# Fitting a helical minibinder to the strands of a beta domain

How do you cover a surface where greasy side chains sit among polar and charged ones? This site mixes leucine and valine with tyrosine, histidine and arginine, so a binder has to bury hydrocarbon without stranding groups that need water or a hydrogen-bond partner.

The target is a von Hippel-Lindau disease tumour suppressor beta domain-containing protein from Actinoplanes, possibly just one domain of it. All structures and binding effects here are computed predictions, not measurements.

Target sequence: MNMLARAATAAVGVIAGTAFGACPASATIEPPRDPVPYLLVGVHRKLCGALSSQQIDQTEILLSVANRSRKPAILYWHNTSGGRESGRLIPANGTANYTTYRGHVWEVASGDGTCLSQYVIADDSTRSHIGLS

Starting binder, 92 residues: SFKSIEDMLEEIEENLDGVEISEENAKEIMENMAEIDVEGDEPETLQEMVEIMLKYEIFKDEDAAFDFINYVEDNADEMLEALKEYQKKLKQ

Modelled complex:
Amino acid sequence: MNMLARAATAAVGVIAGTAFGACPASATIEPPRDPVPYLLVGVHRKLCGALSSQQIDQTEILLSVANRSRKPAILYWHNTSGGRESGRLIPANGTANYTTYRGHVWEVASGDGTCLSQYVIADDSTRSHIGLS
Amino acid sequence: SFKSIEDMLEEIEENLDGVEISEENAKEIMENMAEIDVEGDEPETLQEMVEIMLKYEIFKDEDAAFDFINYVEDNADEMLEALKEYQKKLKQ
């Protein structure tokens, strides 16, 4: 079955608005999508909301965040009243590490601060990870 | 790509310092991986694979466990493929 020479799109350096690939390709480049979870360890994903950090015990949990998407993300901690505290930017292809506690709430937001996803550090976690792509 | 789940576990043990997977632990890991629903959401499937691995005492310390998580980030597609092939063979 001779299926598909997928045309590898030859990049032709023509810039007209946001269009890429003049000839032979006719595709419009889609803007990068917002970061979405791809690998989660020791966390429970929640819908965006005013979730409060409710610390369960004194166990220090290392939280790693890897942003393998093509857009920056901002990581916020939610205080005990459910408010977002000081965001830290994680650039495209960037990583960051934090010390946190079981029951704490962390929020991933787009670069403009719009909540994309929230995570509660699991009650039995010994280490946590949020992988975005 | 990995040729089998057994090959995947061997490569993890060989490529990461501080990882030792006994024959007994490998068998239990594979038995638990046989229960994963591979027709569901891939991020959830990958999370289950990683949580199974982290449940067993195969890591020397937290640094080894962290290195494993980073390895998964770099090899996620291949690991998912290996699981899907394993599950496919089990259903024959």

At the outset, binder helix 3 sets Pro43, Leu46 and Gln47 against target Tyr38, Leu39 and Leu40, respectively. Helix 4 reaches target Tyr38, Leu39, Arg68, Arg127 and His129. Each trial edits the best design so far, called the template.

## Helices 2 and 3

Would A34S/L54R disrupt binding to the target? No, it enhances predicted binding, and both edits enter the template. Binder position 34, in helix 2, has no steady target contact either way, and Arg54 in helix 3 only grazes target Val41, as the leucine does. The binder shifts, however: its Gln47 gains a hydrogen bond to the target's Leu40 backbone, its Ile69 meets target Val41, and its Asp63 replaces Glu62 as the salt-bridge partner of target Arg127. Other contacts are lost, and neither edit can be credited alone.

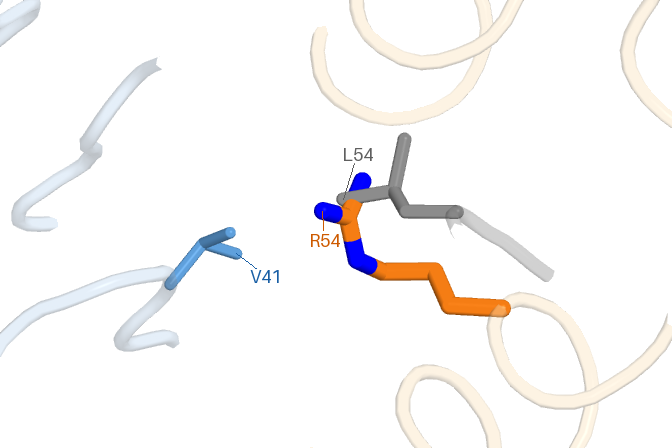
L54R beside target Val41, with the old side chain gray, the new one orange and the target residue blue. The close-ups each come from a single predicted structure, whose polar contacts are dashed; only those that persist from model to model count as bonds in the text.

## Helix 4 across the target's strands

Is binding preserved in the F66T/I69D variant? No, it is predicted to fall sharply, with no reliable bound structure. In the template, binder Phe66 lies against target Val41, Arg127, Ser128 and His129, and binder Ile69 shares Val41 and His129. A small polar group and a carboxylate probably make poor covers for this patch.

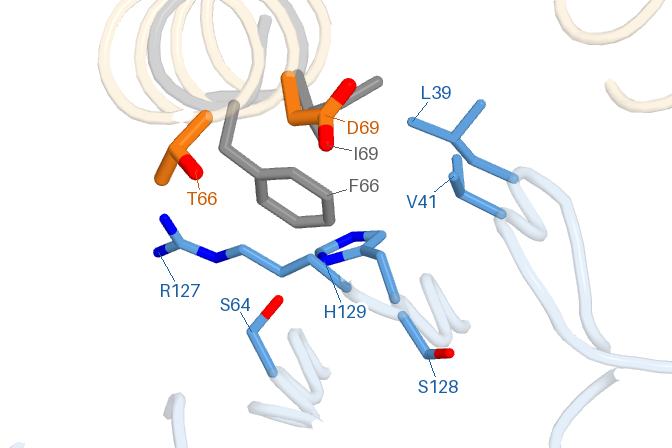
F66T/I69D laid onto the template's pose, with target Leu39, Val41, Arg127 and His129.

Does the N70F/A76K variant hold on to the target more tightly? The prediction says yes, and both edits are kept. Binder Asn70 has no steady partner, whereas Phe70 rests on target Ser64 and His129. Binder Lys76 settles against target Tyr38, which the shorter alanine only brushes. Both edits plausibly bury more surface, though their contributions cannot be separated here.

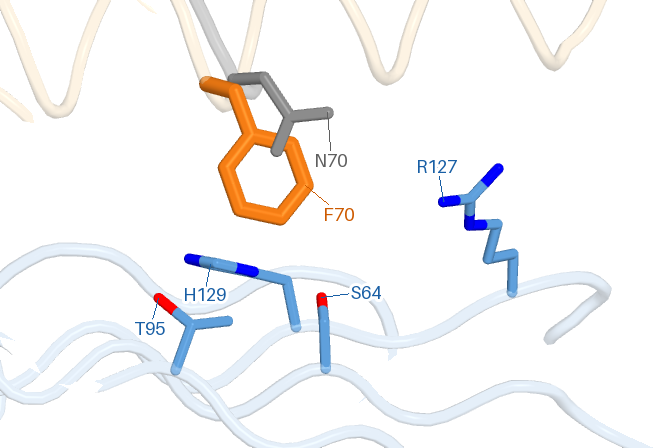
N70F among target Ser64, Thr95, Arg127 and His129.

Would L46F/E73I tighten or loosen the grip on the target? It is predicted to loosen it greatly, and no convincing complex emerges. The template's Glu73 hydrogen-bonds to target Tyr38 and His129, which an isoleucine side chain cannot do. Binder Leu46 also leans on that tyrosine, where a phenylalanine might crowd it. Either edit could be responsible.

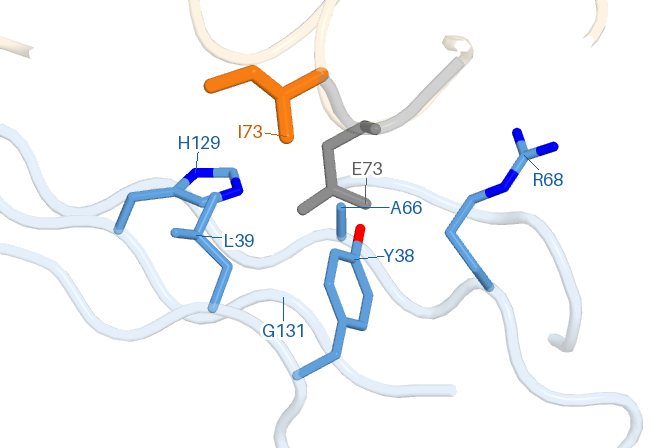
E73I with target Tyr38, Leu39, Arg68 and His129.

How does the F66S variant stack up against the template on binding? Behind it, by prediction. Binder Ser66 offers a hydrogen bond to target Arg127 but gives up the ring's broad packing, and binder Asp63 loses its salt bridge to the same arginine. A new salt bridge from binder Glu73 to target Arg68 apparently cannot compensate.

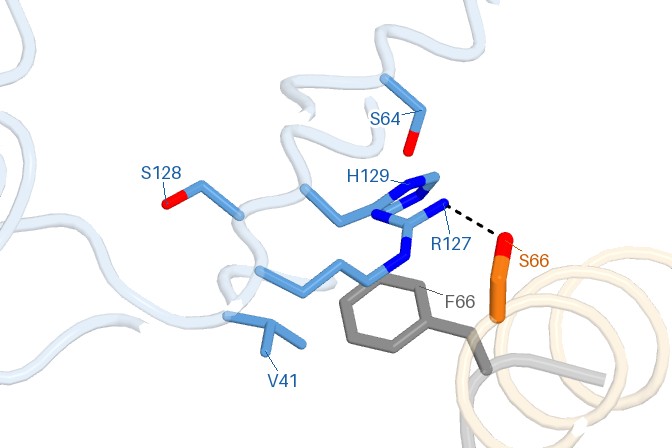
F66S beside target Val41, Arg127, Ser128 and His129.

Would D63P disrupt binding to the target? No, predicted binding looks undisturbed, though with no clear gain the template keeps Asp63. Proline gives up the salt bridge to target Arg127 and makes no lasting contact of its own. That ion pair seems to be worth little, as is common when water competes for the charges.

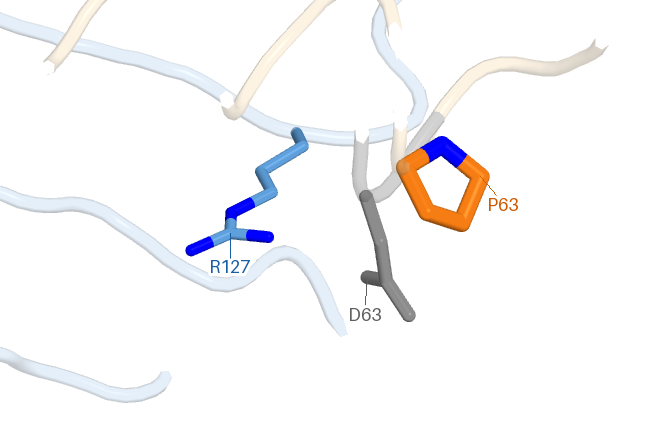
D63P next to target Arg127.

## The loop between helices 3 and 4

Is binding preserved in the E57L variant? Preserved and greatly improved, according to the prediction, so Leu57 joins the template. Neither side chain at this binder position steadily touches the target. The changes appear in helix 3: binder Pro43 moves from target Tyr38 to Val36, binder Gln47 leaves target Leu39 and Leu40 for Tyr38, and binder Arg54 closes onto target Val41. The loop may influence how the helix sits, but direct contacts do not explain the gain.

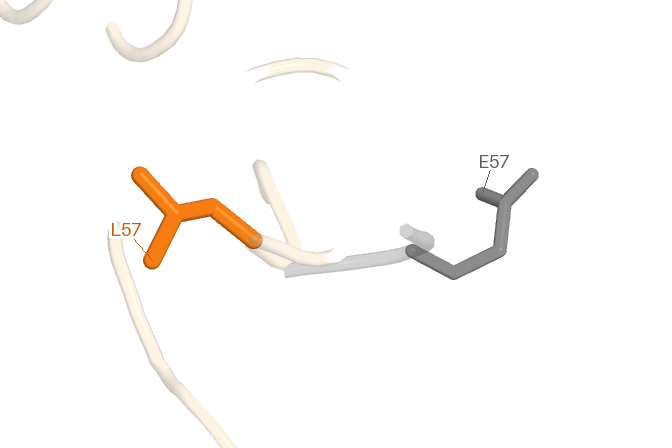
E57L with the old binder laid onto the new pose and no target residue near enough to draw.

## Around target Arg127 and His129

Does the F66D variant hold on more tightly? Seemingly not; its modelled grip loosens greatly. Binder Asp66 forms a salt bridge with target Arg127, but the ring's packing against target Val41, Ser128 and His129 disappears and the binder shifts. Matching a nearby charge appears to be a poor trade for covering that surface.

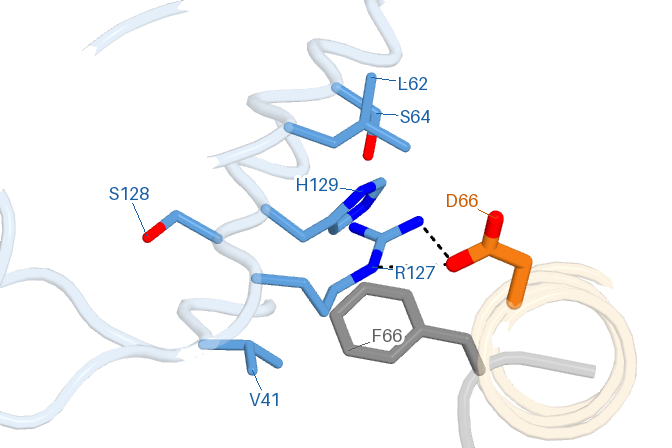
F66D among target Val41, Arg127, Ser128 and His129.

Would F70M/E73R tighten or loosen the grip? Loosen it severely, in a prediction that leaves the binder's placement uncertain. The template's Glu73 hydrogen-bonds to target Tyr38 and His129 while nestling against target Leu39, Ala66 and Arg68. Arginine would bring extra length and a like charge near Arg68, while methionine removes the flat ring at binder position 70. Both may hurt.

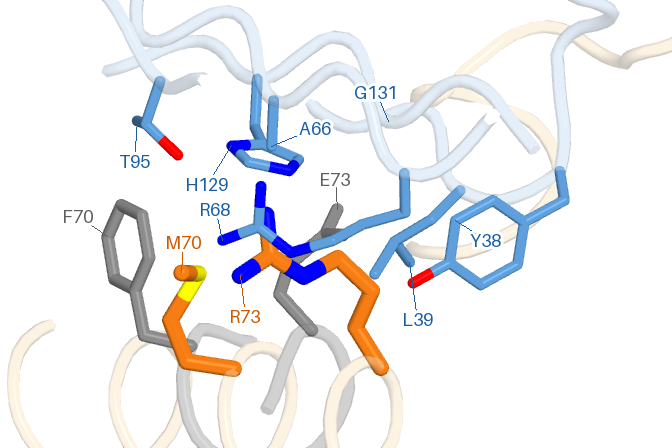
F70M/E73R laid onto the template's pose, with target Tyr38, Leu39, Arg68 and His129.

How does the E62H variant stack up against the template? Behind it on predicted binding. Binder His62 hydrogen-bonds to target Thr126, as the glutamate does, so that contact does not explain the drop. Farther off, binder Arg54 loses its packing with target Val41, and binder Glu73 with target Leu39.

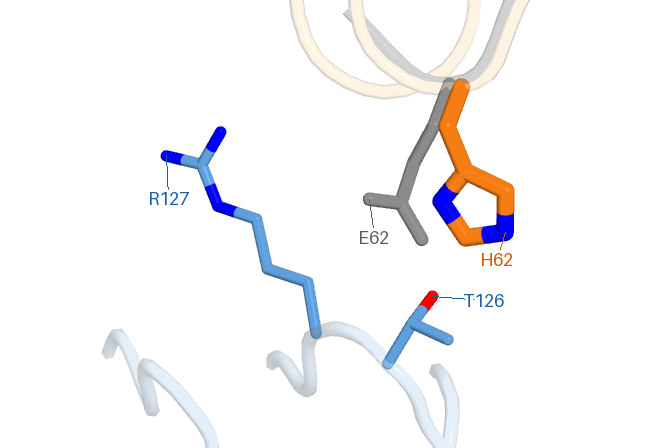
E62H beside target Thr126 and Arg127.

Would Q47I/F66L disrupt binding to the target? Yes, predicted binding is badly disrupted, with no dependable bound arrangement. Leucine keeps binder position 66 greasy but lacks the broad face that spans target Val41 and His129. Isoleucine puts a branched side chain where binder Gln47 meets target Tyr38, so the loss cannot be pinned on leucine alone.

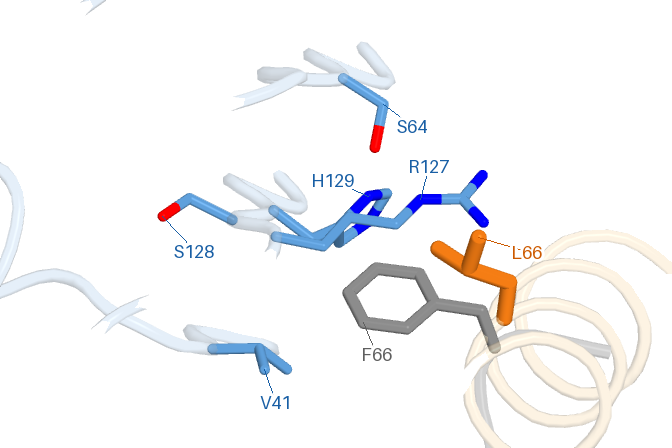
F66L laid onto the template's pose, with target Val41, Arg127, Ser128 and His129.

## Target Tyr38 to Val41 and the neighbouring strands

Is binding preserved in the R54K/V72A variant? No, it is much reduced in the prediction. Binder Lys54 keeps the positive charge but only skims target Val41. Binder Val72 sits against target Tyr38 and Leu39, whereas alanine scarcely reaches Leu39, and binder Ile69 loses that leucine too. Together, two mild-looking edits seem to thin the packing along this strand.

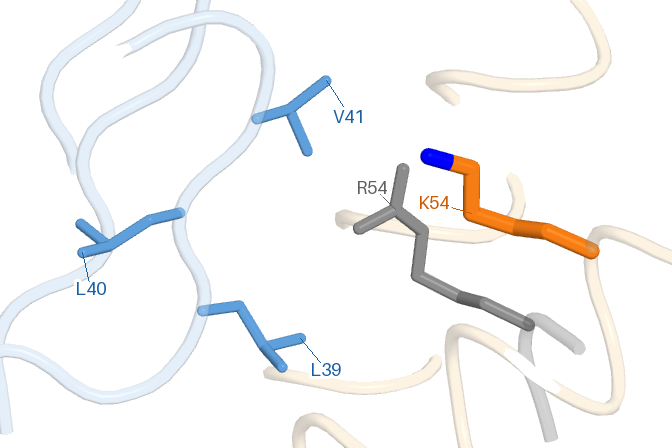
R54K alongside target Leu39, Leu40 and Val41.

Does the F70E variant hold on more tightly? Seemingly not; its computed grip is far looser. Binder Glu70 finds no steady partner where the ring covers target Ser64 and His129, and binder Phe66 also loses touch with that histidine. This single edit suggests that Phe70 matters in itself and may support the neighbouring ring.

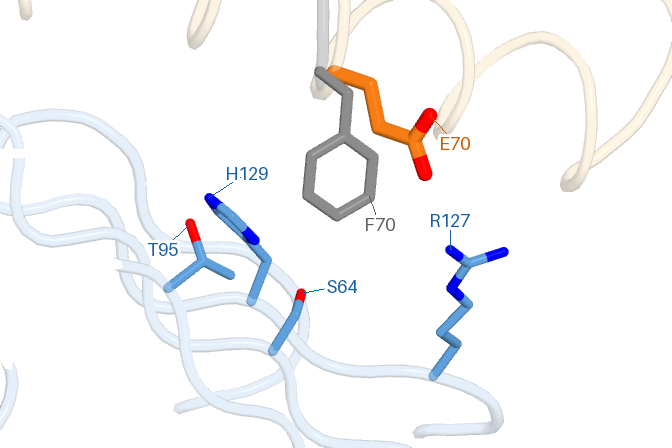
F70E with target Ser64, Thr95, Arg127 and His129.

Would F66Q tighten or loosen the grip? Loosen it a great deal, the prediction says. The binder shifts, and its Gln66 lies against target Leu62 and Arg127 and hydrogen-bonds to target Asn97. As with serine and aspartate, a new polar interaction does not appear to repay the lost cover over target Val41 and His129.

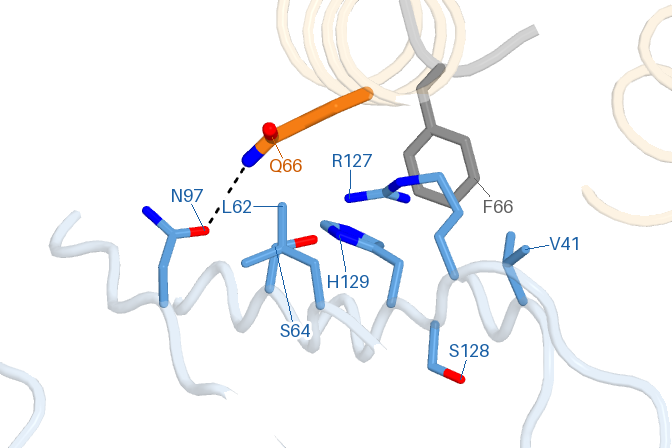
F66Q among target Val41, Leu62, Asn97, Arg127 and His129.

How does the E62R/F66Y variant stack up against the template? Far behind on predicted binding, without a trustworthy bound structure. Tyrosine keeps the ring at binder position 66 but adds a hydroxyl that needs room and a partner. Binder Arg62 replaces the glutamate bonded to target Thr126 and might repel target Arg127. The pairing leaves tyrosine's own effect unknown.

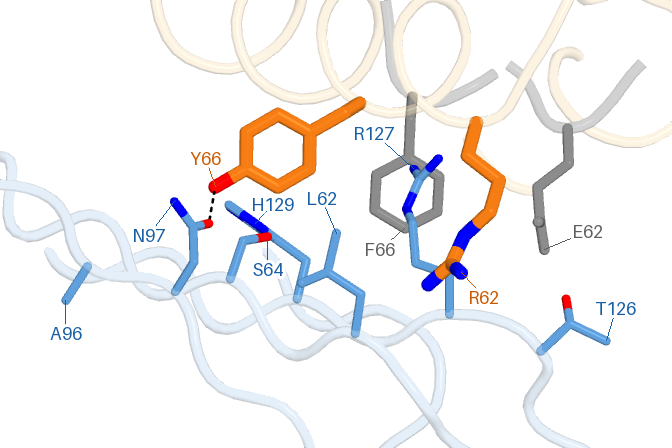
E62R/F66Y with target Leu62, Asn97, Thr126, Arg127 and His129.

Would F66V/Q92R disrupt binding to the target? Yes, modelled binding suffers heavily. Of the ring's partners, binder Val66 retains only target Arg127, and the binder moves. Position 92, at the binder's end, has no steady target contact before or after. The lost ring is therefore the likelier cause, though the edits are not tested separately.

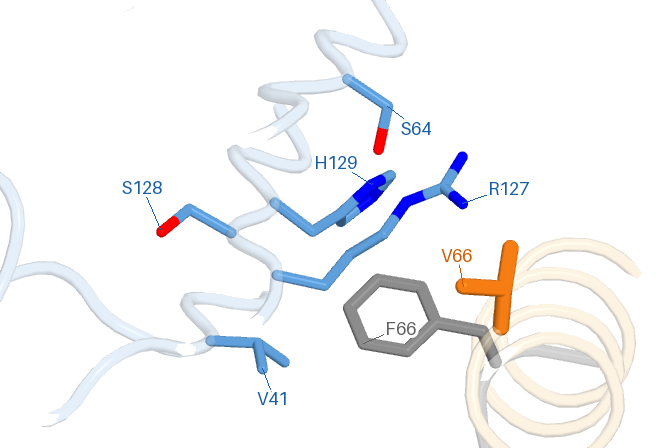
F66V beside target Val41, Arg127, Ser128 and His129.

Is binding preserved in the L46V/V50I variant? No, predicted binding is reduced, and the template stands. Binder Val46 still rests on target Tyr38, and binder Ile50 only brushes target Leu39, like the valine it replaces. The contacts offer no explanation for this decline.

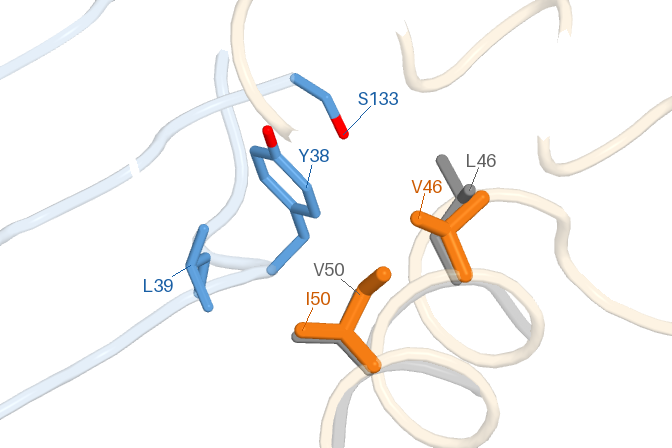
L46V/V50I with target Tyr38, Leu39 and Ser133.

## What the target's surface asks for

The best design carries A34S/L54R/E57L/N70F/A76K. It is predicted to bind far better than the starting binder, and its interface is modelled with confidence.

Final sequence: SFKSIEDMLEEIEENLDGVEISEENAKEIMENMSEIDVEGDEPETLQEMVEIMRKYLIFKDEDAAFDFIFYVEDNKDEMLEALKEYQKKLKQ

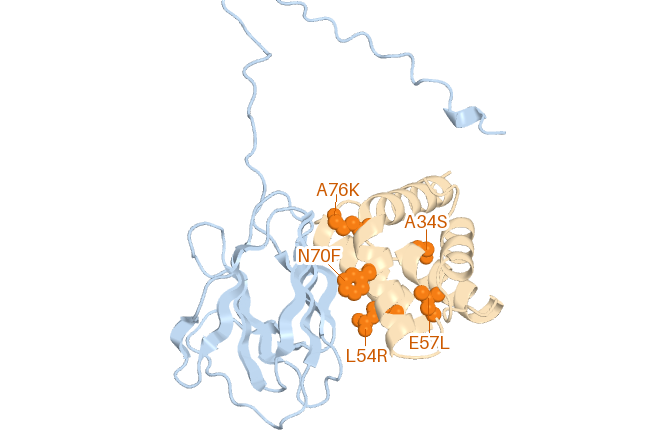
The whole final complex, with the target pale blue, the binder pale orange and side chains that differ from the start as orange spheres.

The predictions favor two phenylalanines on binder helix 4: Phe66 over target Val41, Arg127, Ser128 and His129, and Phe70 over target Ser64 and His129. Single edits support both. They also favor hydrophobic Ile69 and Val72 on the binder along target Leu39, and binder Glu73 bonded to target Tyr38 and His129, although that evidence comes from paired edits.

Around this core, binder Leu46, Gln47 and Lys76 gather on target Tyr38, binder Arg54 reaches target Val41, and binder Glu62 bonds to target Thr126. Leucine is strongly favored over glutamate at binder position 57 despite having no steady contact, so nearby loops deserve attention too.

The predictions argue against trading either ring for a polar or charged side chain, even when it gains a hydrogen bond or salt bridge. They also suggest caution about replacing binder Glu73 or trimming the side chains that face target Tyr38 through Val41. Above all, they favor broad, close packing over these strands, with polar groups placed where the target can answer them.